# Nanobody substitutions against a carrier domain from Actinopolyspora erythraea

Target, a carrier domain-containing protein from Actinopolyspora erythraea (the sequence may be one domain of it): MPPEPVEDATPGPMAGQDRESLEREIISLYANELDYPEEIVTADADLEADLGMESMERTDLFLQVAEKYDITEQVKGMEVRNYPTIGDIAALVAEHVT

Starting nanobody (VHH), numbered sequentially from its first residue: QVQLQESGGGLVQAGGSLRLSCAKSGRTRGVSNMGWFRQAPGKEREFVAAIRLSDGSTNYADSVKGRFTILRDKGMNTAYLQMNSLEPEDTAVYYCAAIYYLETSGVEIPFWGQGTQVTVSS

In silico complex, binder last:
């Protein structure tokens, strides 16, 4: 039984923290696989235009992320081009791991 | 992380020439430009020259145009700064920069070397 809410005594930053932690993990995965400094691989960087990823490379890393977070079935049929940034991918992952 | 190693600095008399080199290594994927900046004692770091690695196009500060030439090797891992007709005002620490350009935001993110001293005596 949750305790009676004391106004924002348990603020819902858990999703925000989970999102930030998840985003950092995915950034590190992409930076490592692409051989980029992490400073360049930001959540807002475009995987194709900014990071130079080709279609096959984007698909391969997308599938690696899906496998890492055990969401392969949940994202089956989704098109990688609809998730042009790491931020978009992290949001997608967060929707399916909660 | 991209790593930059400058070399070629030293003492040279006015009117002389010097060639600086900068090699990038480590995580070098995505570096779009290499360039040189300099900082004289008590002054802010200022742009000197840059070269785009993909097509070799160059850009120079007005103060060095016609005297300095930036070049790249065919492997695109090394940039050179040929400095001719050196003046005492060129005395500074010269910093190599590896520059990432994020097209969608227009943001440039520079990574710096440790610098090499160039001293021009009169």
């Amino acid at each position: 039984m949750p305790p009676e809410p004391v106004e924002d005594a348990t603020p819902g930053p858990m999703a925000g923290q989970d999102r930030e932690s998840l985003e950092r993990e995915i950034i590190s995965l992409y930076a490592n696989e692409l051989d980029y400094p992490e400073e360049i691989v930001t959540a807002d960087a475009d995987l194709e235009a900014d990071l130079g990823m080709e279609s096959m490379e984007r698909t391969d890393l997308f599938l690696q992320v899906a496998e890492k977070y055990d969401i392969t079935e949940q994202v089956k049929g989704m098109e990688v081009r609809n998730y042009p940034t790491i931020g978009d991918i992290a949001a997608l992952v967060a929707e399916h791991v909660t | 992380q991209v790593q930059l190693q400058e070399s070629g600095g030293g003492l040279v008399q006015a009117g002389g020439s010097l060639r600086l080199s900068c090699a990038k290594s480590g995580r070098t994927r995505g570096v779009s430009n290499m360039g040189w900046f300099r900082q004289a004692p008590g002054k802010e770091r200022e742009f000197v020259a840059a070269i785009r690695l993909s097509d070799g196009s160059t850009n120079y500060a007005d103060s060095v145009k016609g005297r300095f030439t930036i070049l790249r090797d065919k492997g695109m891992n090394t940039a050179y700064l040929q400095m001719n007709s050196l003046e005492p005002e060129d005395t500074a620490v010269y910093y190599c920069a590896a520059i990432y350009y994020l097209e969608t935001s227009g943001v440039e993110i520079p990574f710096w070397g440790q610098g090499t001293q160039v001293t021009v005596s009169s």

Structures and binding outcomes here are all computed; none has been measured in an experiment.

## R27Y + T104R

In the starting design, the parent here, R27 in CDR1 forms a salt bridge with target D35, lies against D35 and Y36, and hydrogen-bonds to N32 and the backbone of Y36. T104 in CDR3 rests on target D50 and hydrogen-bonds to it through both backbone and side chain. The mutant carrying both substitutions scores below the parent, which stays in place. The model does not settle on a position for Y27 or R104. Losing the positive charge beside D35 may contribute, though the two changes cannot be separated.

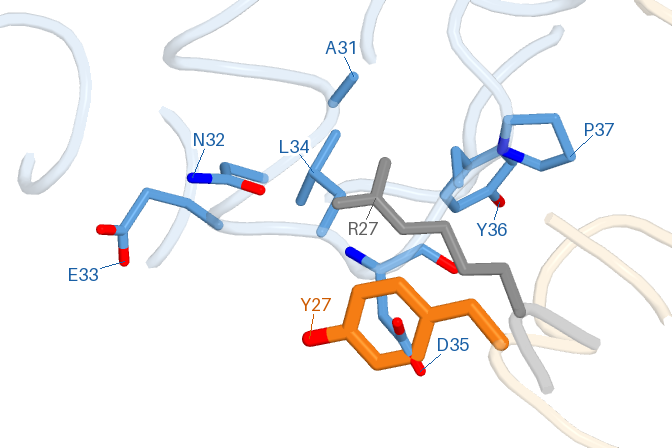
R27Y, with the old side chain in gray, the new one in orange and target residues including N32, D35 and Y36 in blue. In every panel, a dashed line is a polar contact in that particular model; the text counts only contacts that most of the models share.

## R27K + L102F + E103P

R27 makes the contacts just described. In CDR3, L102 lies against target D50, and E103 hydrogen-bonds to D50 through its backbone. Together the three substitutions are predicted to be advantageous, and the mutant becomes the new parent. K27 now sits against D35 and bonds to it through its own backbone. F102 touches I40 as well as D50, while P103 rests on D50 without the earlier hydrogen bond. Y100 gains contact with Y36, and T104 keeps its hydrogen bonds to D50 but no longer lies against it. The larger, aromatic F102 probably helps cover I40, but no single change can claim the gain.

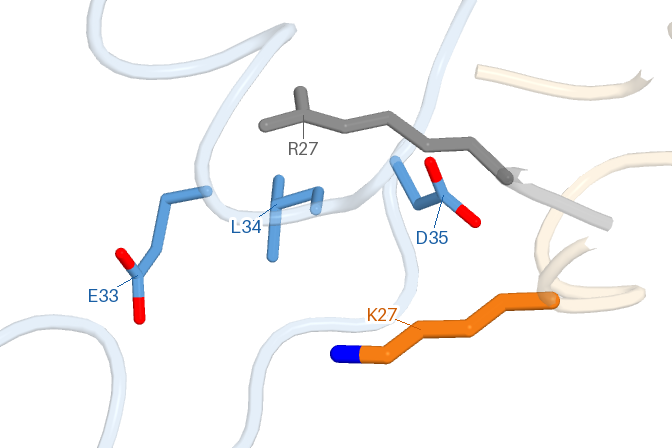
R27K beside target residues E33, L34 and D35.

## R29Y + Y100I + P103L

R29 in CDR1 touches target Y36 and forms a salt bridge with E57. Y100 in CDR3 lies across Y36, P37 and I40, and P103 rests on D50. With all three replaced, the mutant ranks far lower than the parent, which is kept. None of the new side chains has a reliable modelled position. I100 is smaller than tyrosine and not aromatic, so it may cover Y36 and P37 less well.

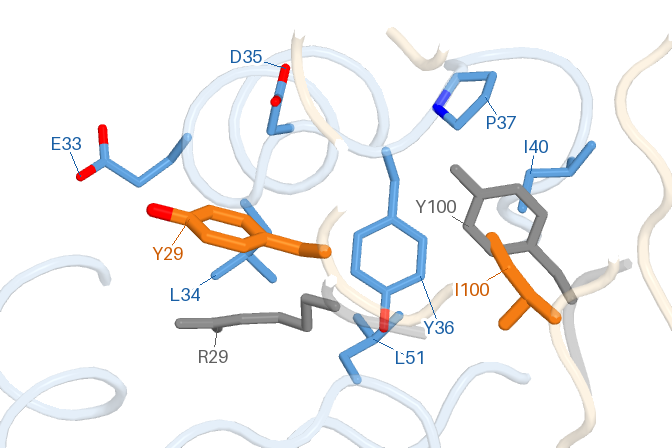
R29Y and Y100I near target residues Y36, P37 and I40.

## T104F + I109W

T104 holds target D50 with a backbone and a side-chain hydrogen bond, and I109, also in CDR3, lies against I40. This pair is predicted to be strongly damaging, so the parent does not change. The placements of F104 and W109 are both uncertain. Phenylalanine cannot replace the side-chain hydrogen bond to D50, a likely part of the problem.

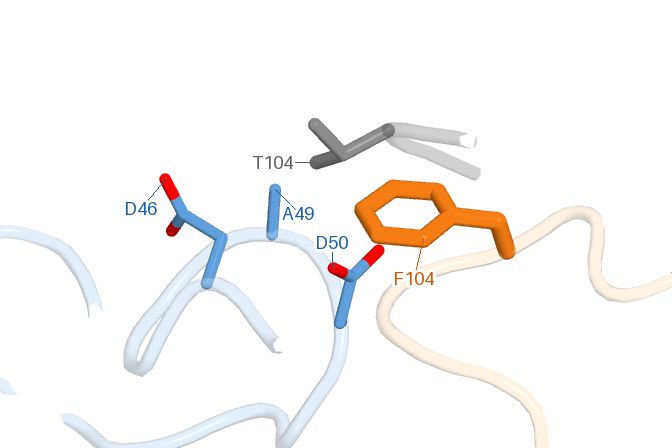
T104F near target residues D46, A49 and D50.

## Y100S + Y101W

Y100 covers target Y36, P37 and I40, whereas its neighbor Y101 has no lasting contact with the target. The double mutant scores far below the parent and is not carried forward. Neither S100 nor W101 is placed with confidence. Serine is probably too small to fill the space that tyrosine occupies, although W101 may share the blame.

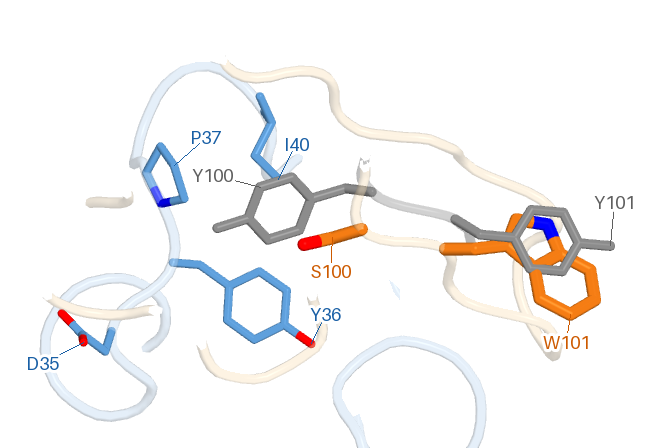
Y100S and Y101W, with target residues D35, Y36, P37 and I40.

## Y100L + T104N + F111N

Three CDR3 residues change here: Y100, against target Y36, P37 and I40; T104, hydrogen-bonded to D50; and F111, against P37 and E39. The mutant ranks far below the parent, which remains the reference. The model gives no dependable position for any of the replacements. One plausible factor is N111, whose polar side chain is a poor substitute for phenylalanine beside P37.

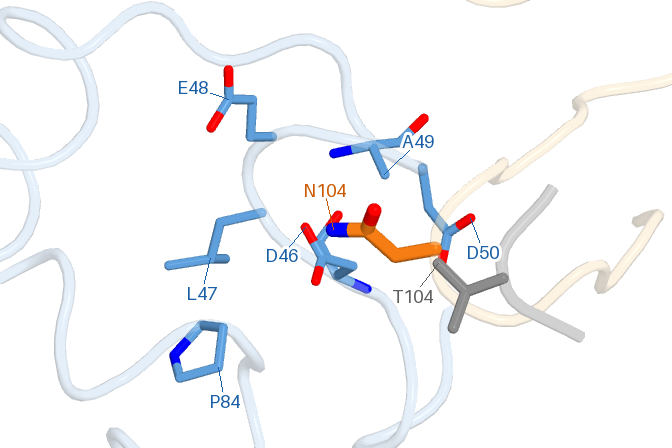
T104N near target residues D46, A49 and D50.

## Y100D + Y101I

Y100 again has its contacts with target Y36, P37 and I40 at stake, and Y101 again has none to lose. The combination is predicted to be severely damaging, and the parent stands. How D100 and I101 would sit is unclear. An aspartate probably suits this largely nonpolar surface badly, since its charge gains nothing from P37 or I40.

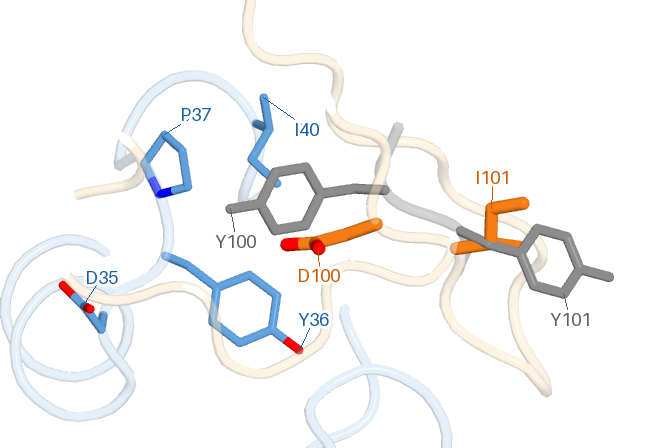
Y100D and Y101I, with target residues D35, Y36, P37 and I40.

## K27F + F102W + F111E

K27 lies against target D35 and bonds to it through its backbone, F102 covers I40 and D50, and F111 touches P37 and E39. The triple mutant scores below the parent and is dropped, even though it gains several contacts. F27 keeps the backbone hydrogen bond and reaches Y36 and P37; W102 spreads over Y36, I40, D50 and L51. R29 bonds to the backbone of G52, and T104 lies against D46 and D50, while Q1 leaves P37. E111 touches I40 but sits close to E39, and repulsion between these like charges may outweigh the gains.

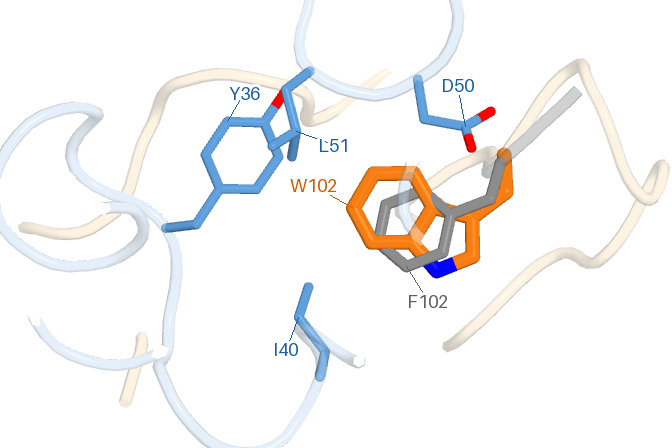
F102W among target residues Y36, I40, D50 and L51.

## Y100L + T104K

Y100 lies on target Y36, P37 and I40, and T104 hydrogen-bonds to D50. Replacing both puts the mutant far below the parent, which is retained. No trustworthy placement emerges for L100 or K104. Lysine's positive charge might be expected to suit D50, so charge alone does not account for the result; its greater length may be a poor fit.

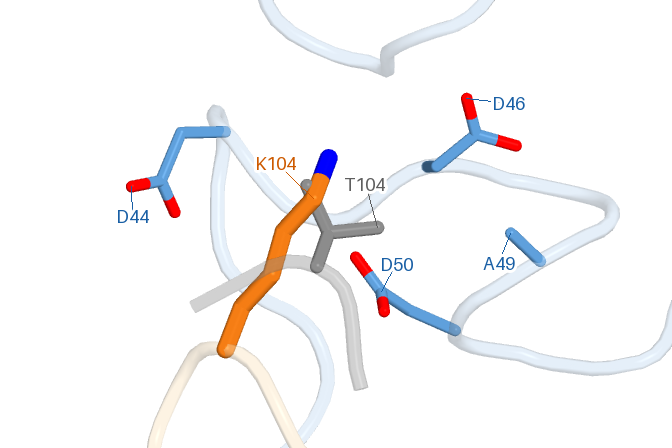
T104K near target residues D44, D46, A49 and D50.

## R29E + T104S

R29 touches target Y36 and has a salt bridge with E57, while T104 holds D50 by backbone and side chain. This mutant ranks higher than the parent and replaces it. S104 keeps both hydrogen bonds, presumably because serine retains the hydroxyl group in a smaller side chain. E29 only grazes Y36 and gives up the salt bridge, so the contacts do not show why it should help. K27 gains a side-chain hydrogen bond to the backbone of L34 and contact with Y36.

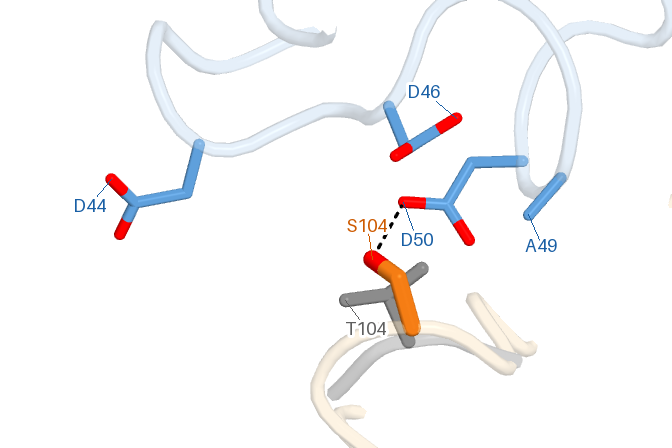
T104S near target residues D44, D46, A49 and D50.

## E29I + S104H

E29 has only slight contact with target Y36; S104 bonds to D50 through backbone and side chain. The double mutant is predicted to be highly damaging, leaving the parent as it was. The new side chains cannot be located with any certainty. Histidine is bulkier than serine and lacks its hydroxyl group, which may disturb the pairing with D50.

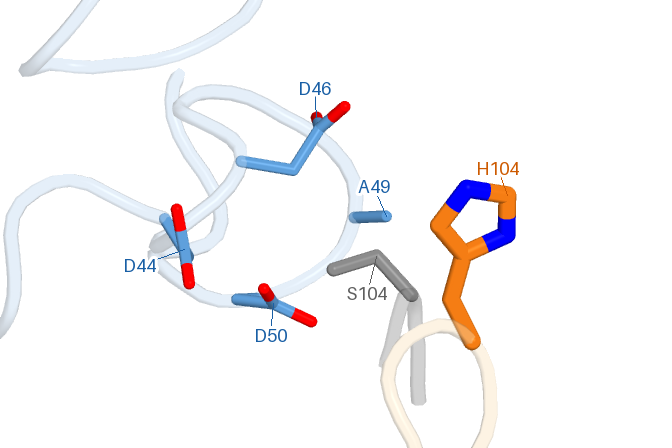
S104H near target residues D44, D46, A49 and D50.

## P103V + I109N

P103 rests on target D50, and I109 on I40. With both substituted, the mutant scores far below the parent, which holds its place. V103 and N109 lack well-defined positions. The polar N109 is probably a weaker partner for I40, though the part played by V103 is unknown.

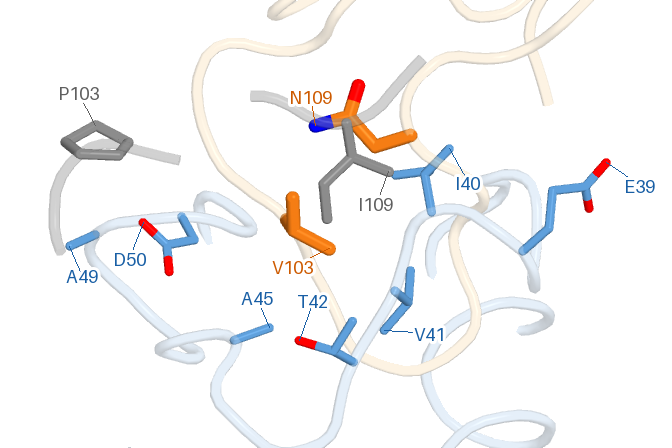
I109N and P103V, with target residues I40, A45 and D50.

## K27R + S104P + I109Y

K27 hydrogen-bonds to the backbone of target L34 and lies against L34, D35 and Y36. S104 bonds to D50, and I109 touches I40. The triple mutant ranks far lower, so the parent is unchanged. The modelled positions of all three new residues are unreliable. P104 has no hydroxyl group with which to keep the side-chain bond to D50, a likelier weakness than K27R, which preserves the positive charge.

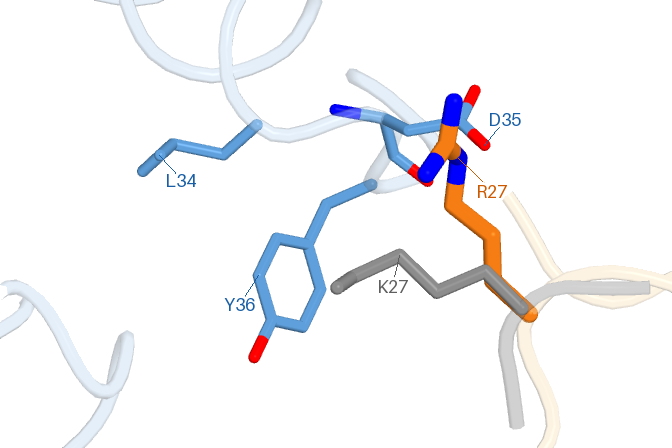
K27R beside target residues L34, D35 and Y36.

## K27F + F102L + I109Y

K27 has the same contacts with target L34, D35 and Y36; F102 covers I40 and D50, and I109 touches I40. These substitutions together are predicted to be very damaging, and the parent is kept. The model is unsure where any of them belongs. F27 cannot make the side-chain hydrogen bond to L34's backbone, which may be one cost among several.

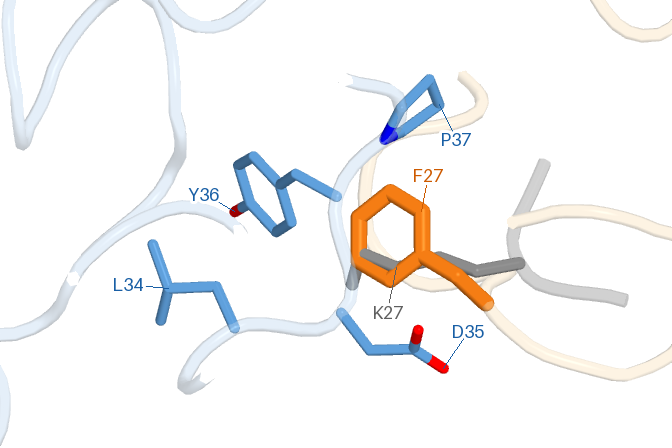
K27F beside target residues L34, D35, Y36 and P37.

## F102L + P103R

F102 lies against target I40 and D50, and P103 also rests on D50. The mutant scores far below the parent and goes no further. L102 and R103 are both left without a clear placement. Leucine is smaller than phenylalanine and may cover I40 less fully. An arginine near D50 looks favorable by charge, so its part in the result is unexplained.

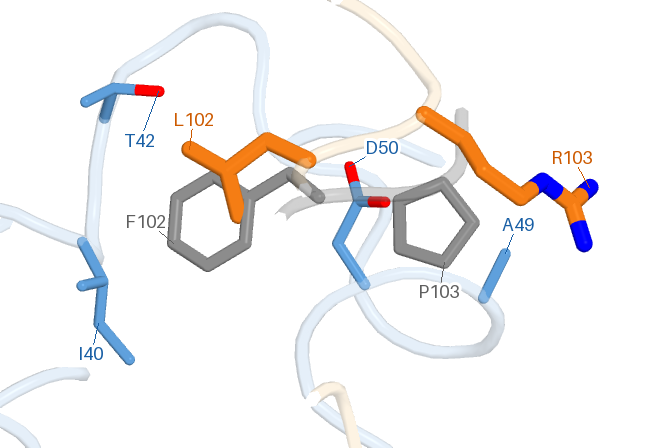
F102L and P103R near target residues I40, T42, A49 and D50.

## E29D + F111I

E29 grazes target Y36, and F111 lies against P37 and E39. This pair is predicted to be advantageous, and the mutant becomes the parent. D29 still only skims Y36. I111 keeps P37 and E39 and adds I40, perhaps because its compact nonpolar side chain suits that spot. Elsewhere, Q1 gains a backbone-to-backbone hydrogen bond with D35 and contact with Y36, F102 reaches A45, and Y100 loses Y36. The two substitutions were not tested apart.

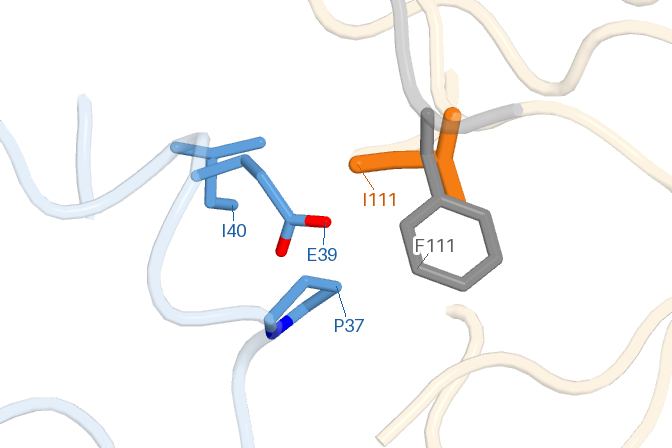
F111I among target residues P37, E39 and I40.

## F102W + P103I + I109D

F102 now covers target I40, A45, D50 and L51, P103 rests on D50, and I109 on I40. The triple mutant ranks far below the parent, which is not replaced. None of the three new side chains is positioned convincingly. D109 would bring a charged group to nonpolar I40, a probable handicap.

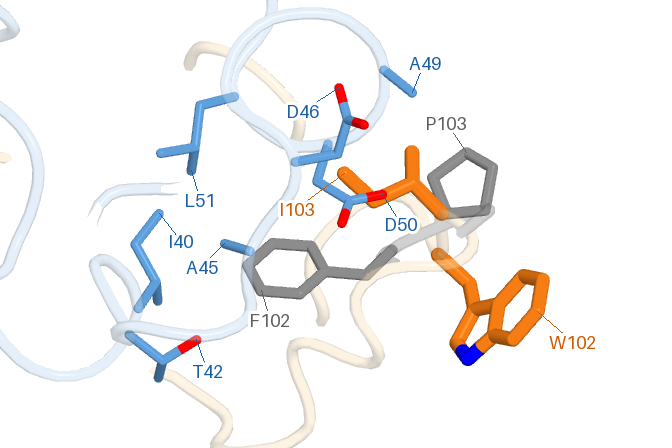
P103I and F102W near target residues I40, A45, D50 and L51.

## The final design

The overall best is the mutant from E29D + F111I. It differs from the starting design by R27K, R29D, L102F, E103P, T104S and F111I, and it ranks far higher, with a moderately confident predicted interface.

Final nanobody: QVQLQESGGGLVQAGGSLRLSCAKSGKTDGVSNMGWFRQAPGKEREFVAAIRLSDGSTNYADSVKGRFTILRDKGMNTAYLQMNSLEPEDTAVYYCAAIYYFPSSGVEIPIWGQGTQVTVSS

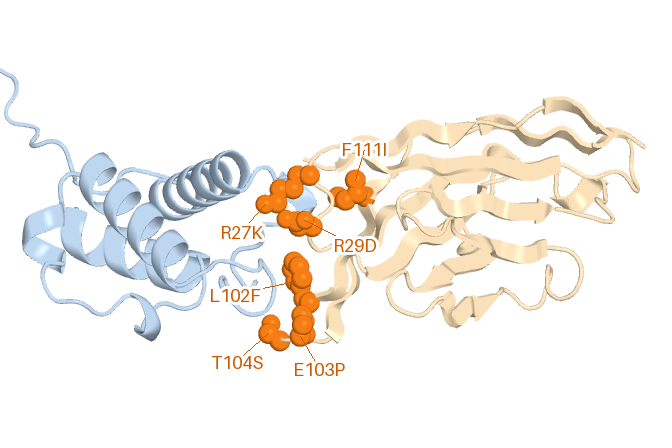
The whole final complex, with the target in pale blue, the binder in pale orange and the side chains that differ from the start as orange spheres.

## What this target wants from a binder

The predictions favor a binder that pairs a nonpolar CDR3 surface with a few well-placed polar contacts. Most substitutions were tested in company, so these lessons describe patterns rather than proven effects of single residues.

Around target I40, they favor F102, I109 and I111, with Y100 alongside. At 102, leucine and tryptophan appear only in losing mutants once phenylalanine is in place. At 109, every replacement tried, whether aromatic or polar, accompanies a large loss. At 111, isoleucine is favored over phenylalanine, while asparagine and glutamate are best avoided, the latter being close to target E39. Tyrosine at 100 is worth keeping: serine, aspartate, leucine and isoleucine all occur in mutants that fare far worse.

At target D50, a small side chain with a hydroxyl group is favored at 104. Serine and threonine both make the paired hydrogen bonds, whereas larger residues, asparagine and proline all coincide with losses. Even lysine and arginine do poorly, so opposite charge is not enough. Proline is the favored neighbor at 103.

Near target L34, D35 and Y36, lysine at 27 is favored. Phenylalanine and tyrosine there accompany losses; arginine, present in the starting design, is not clearly excluded. Q1 adds backbone hydrogen bonds to D35 in the final model. At 29, glutamate and then aspartate appear in the improved designs, but their faint contacts do not explain why, so that preference deserves the most caution.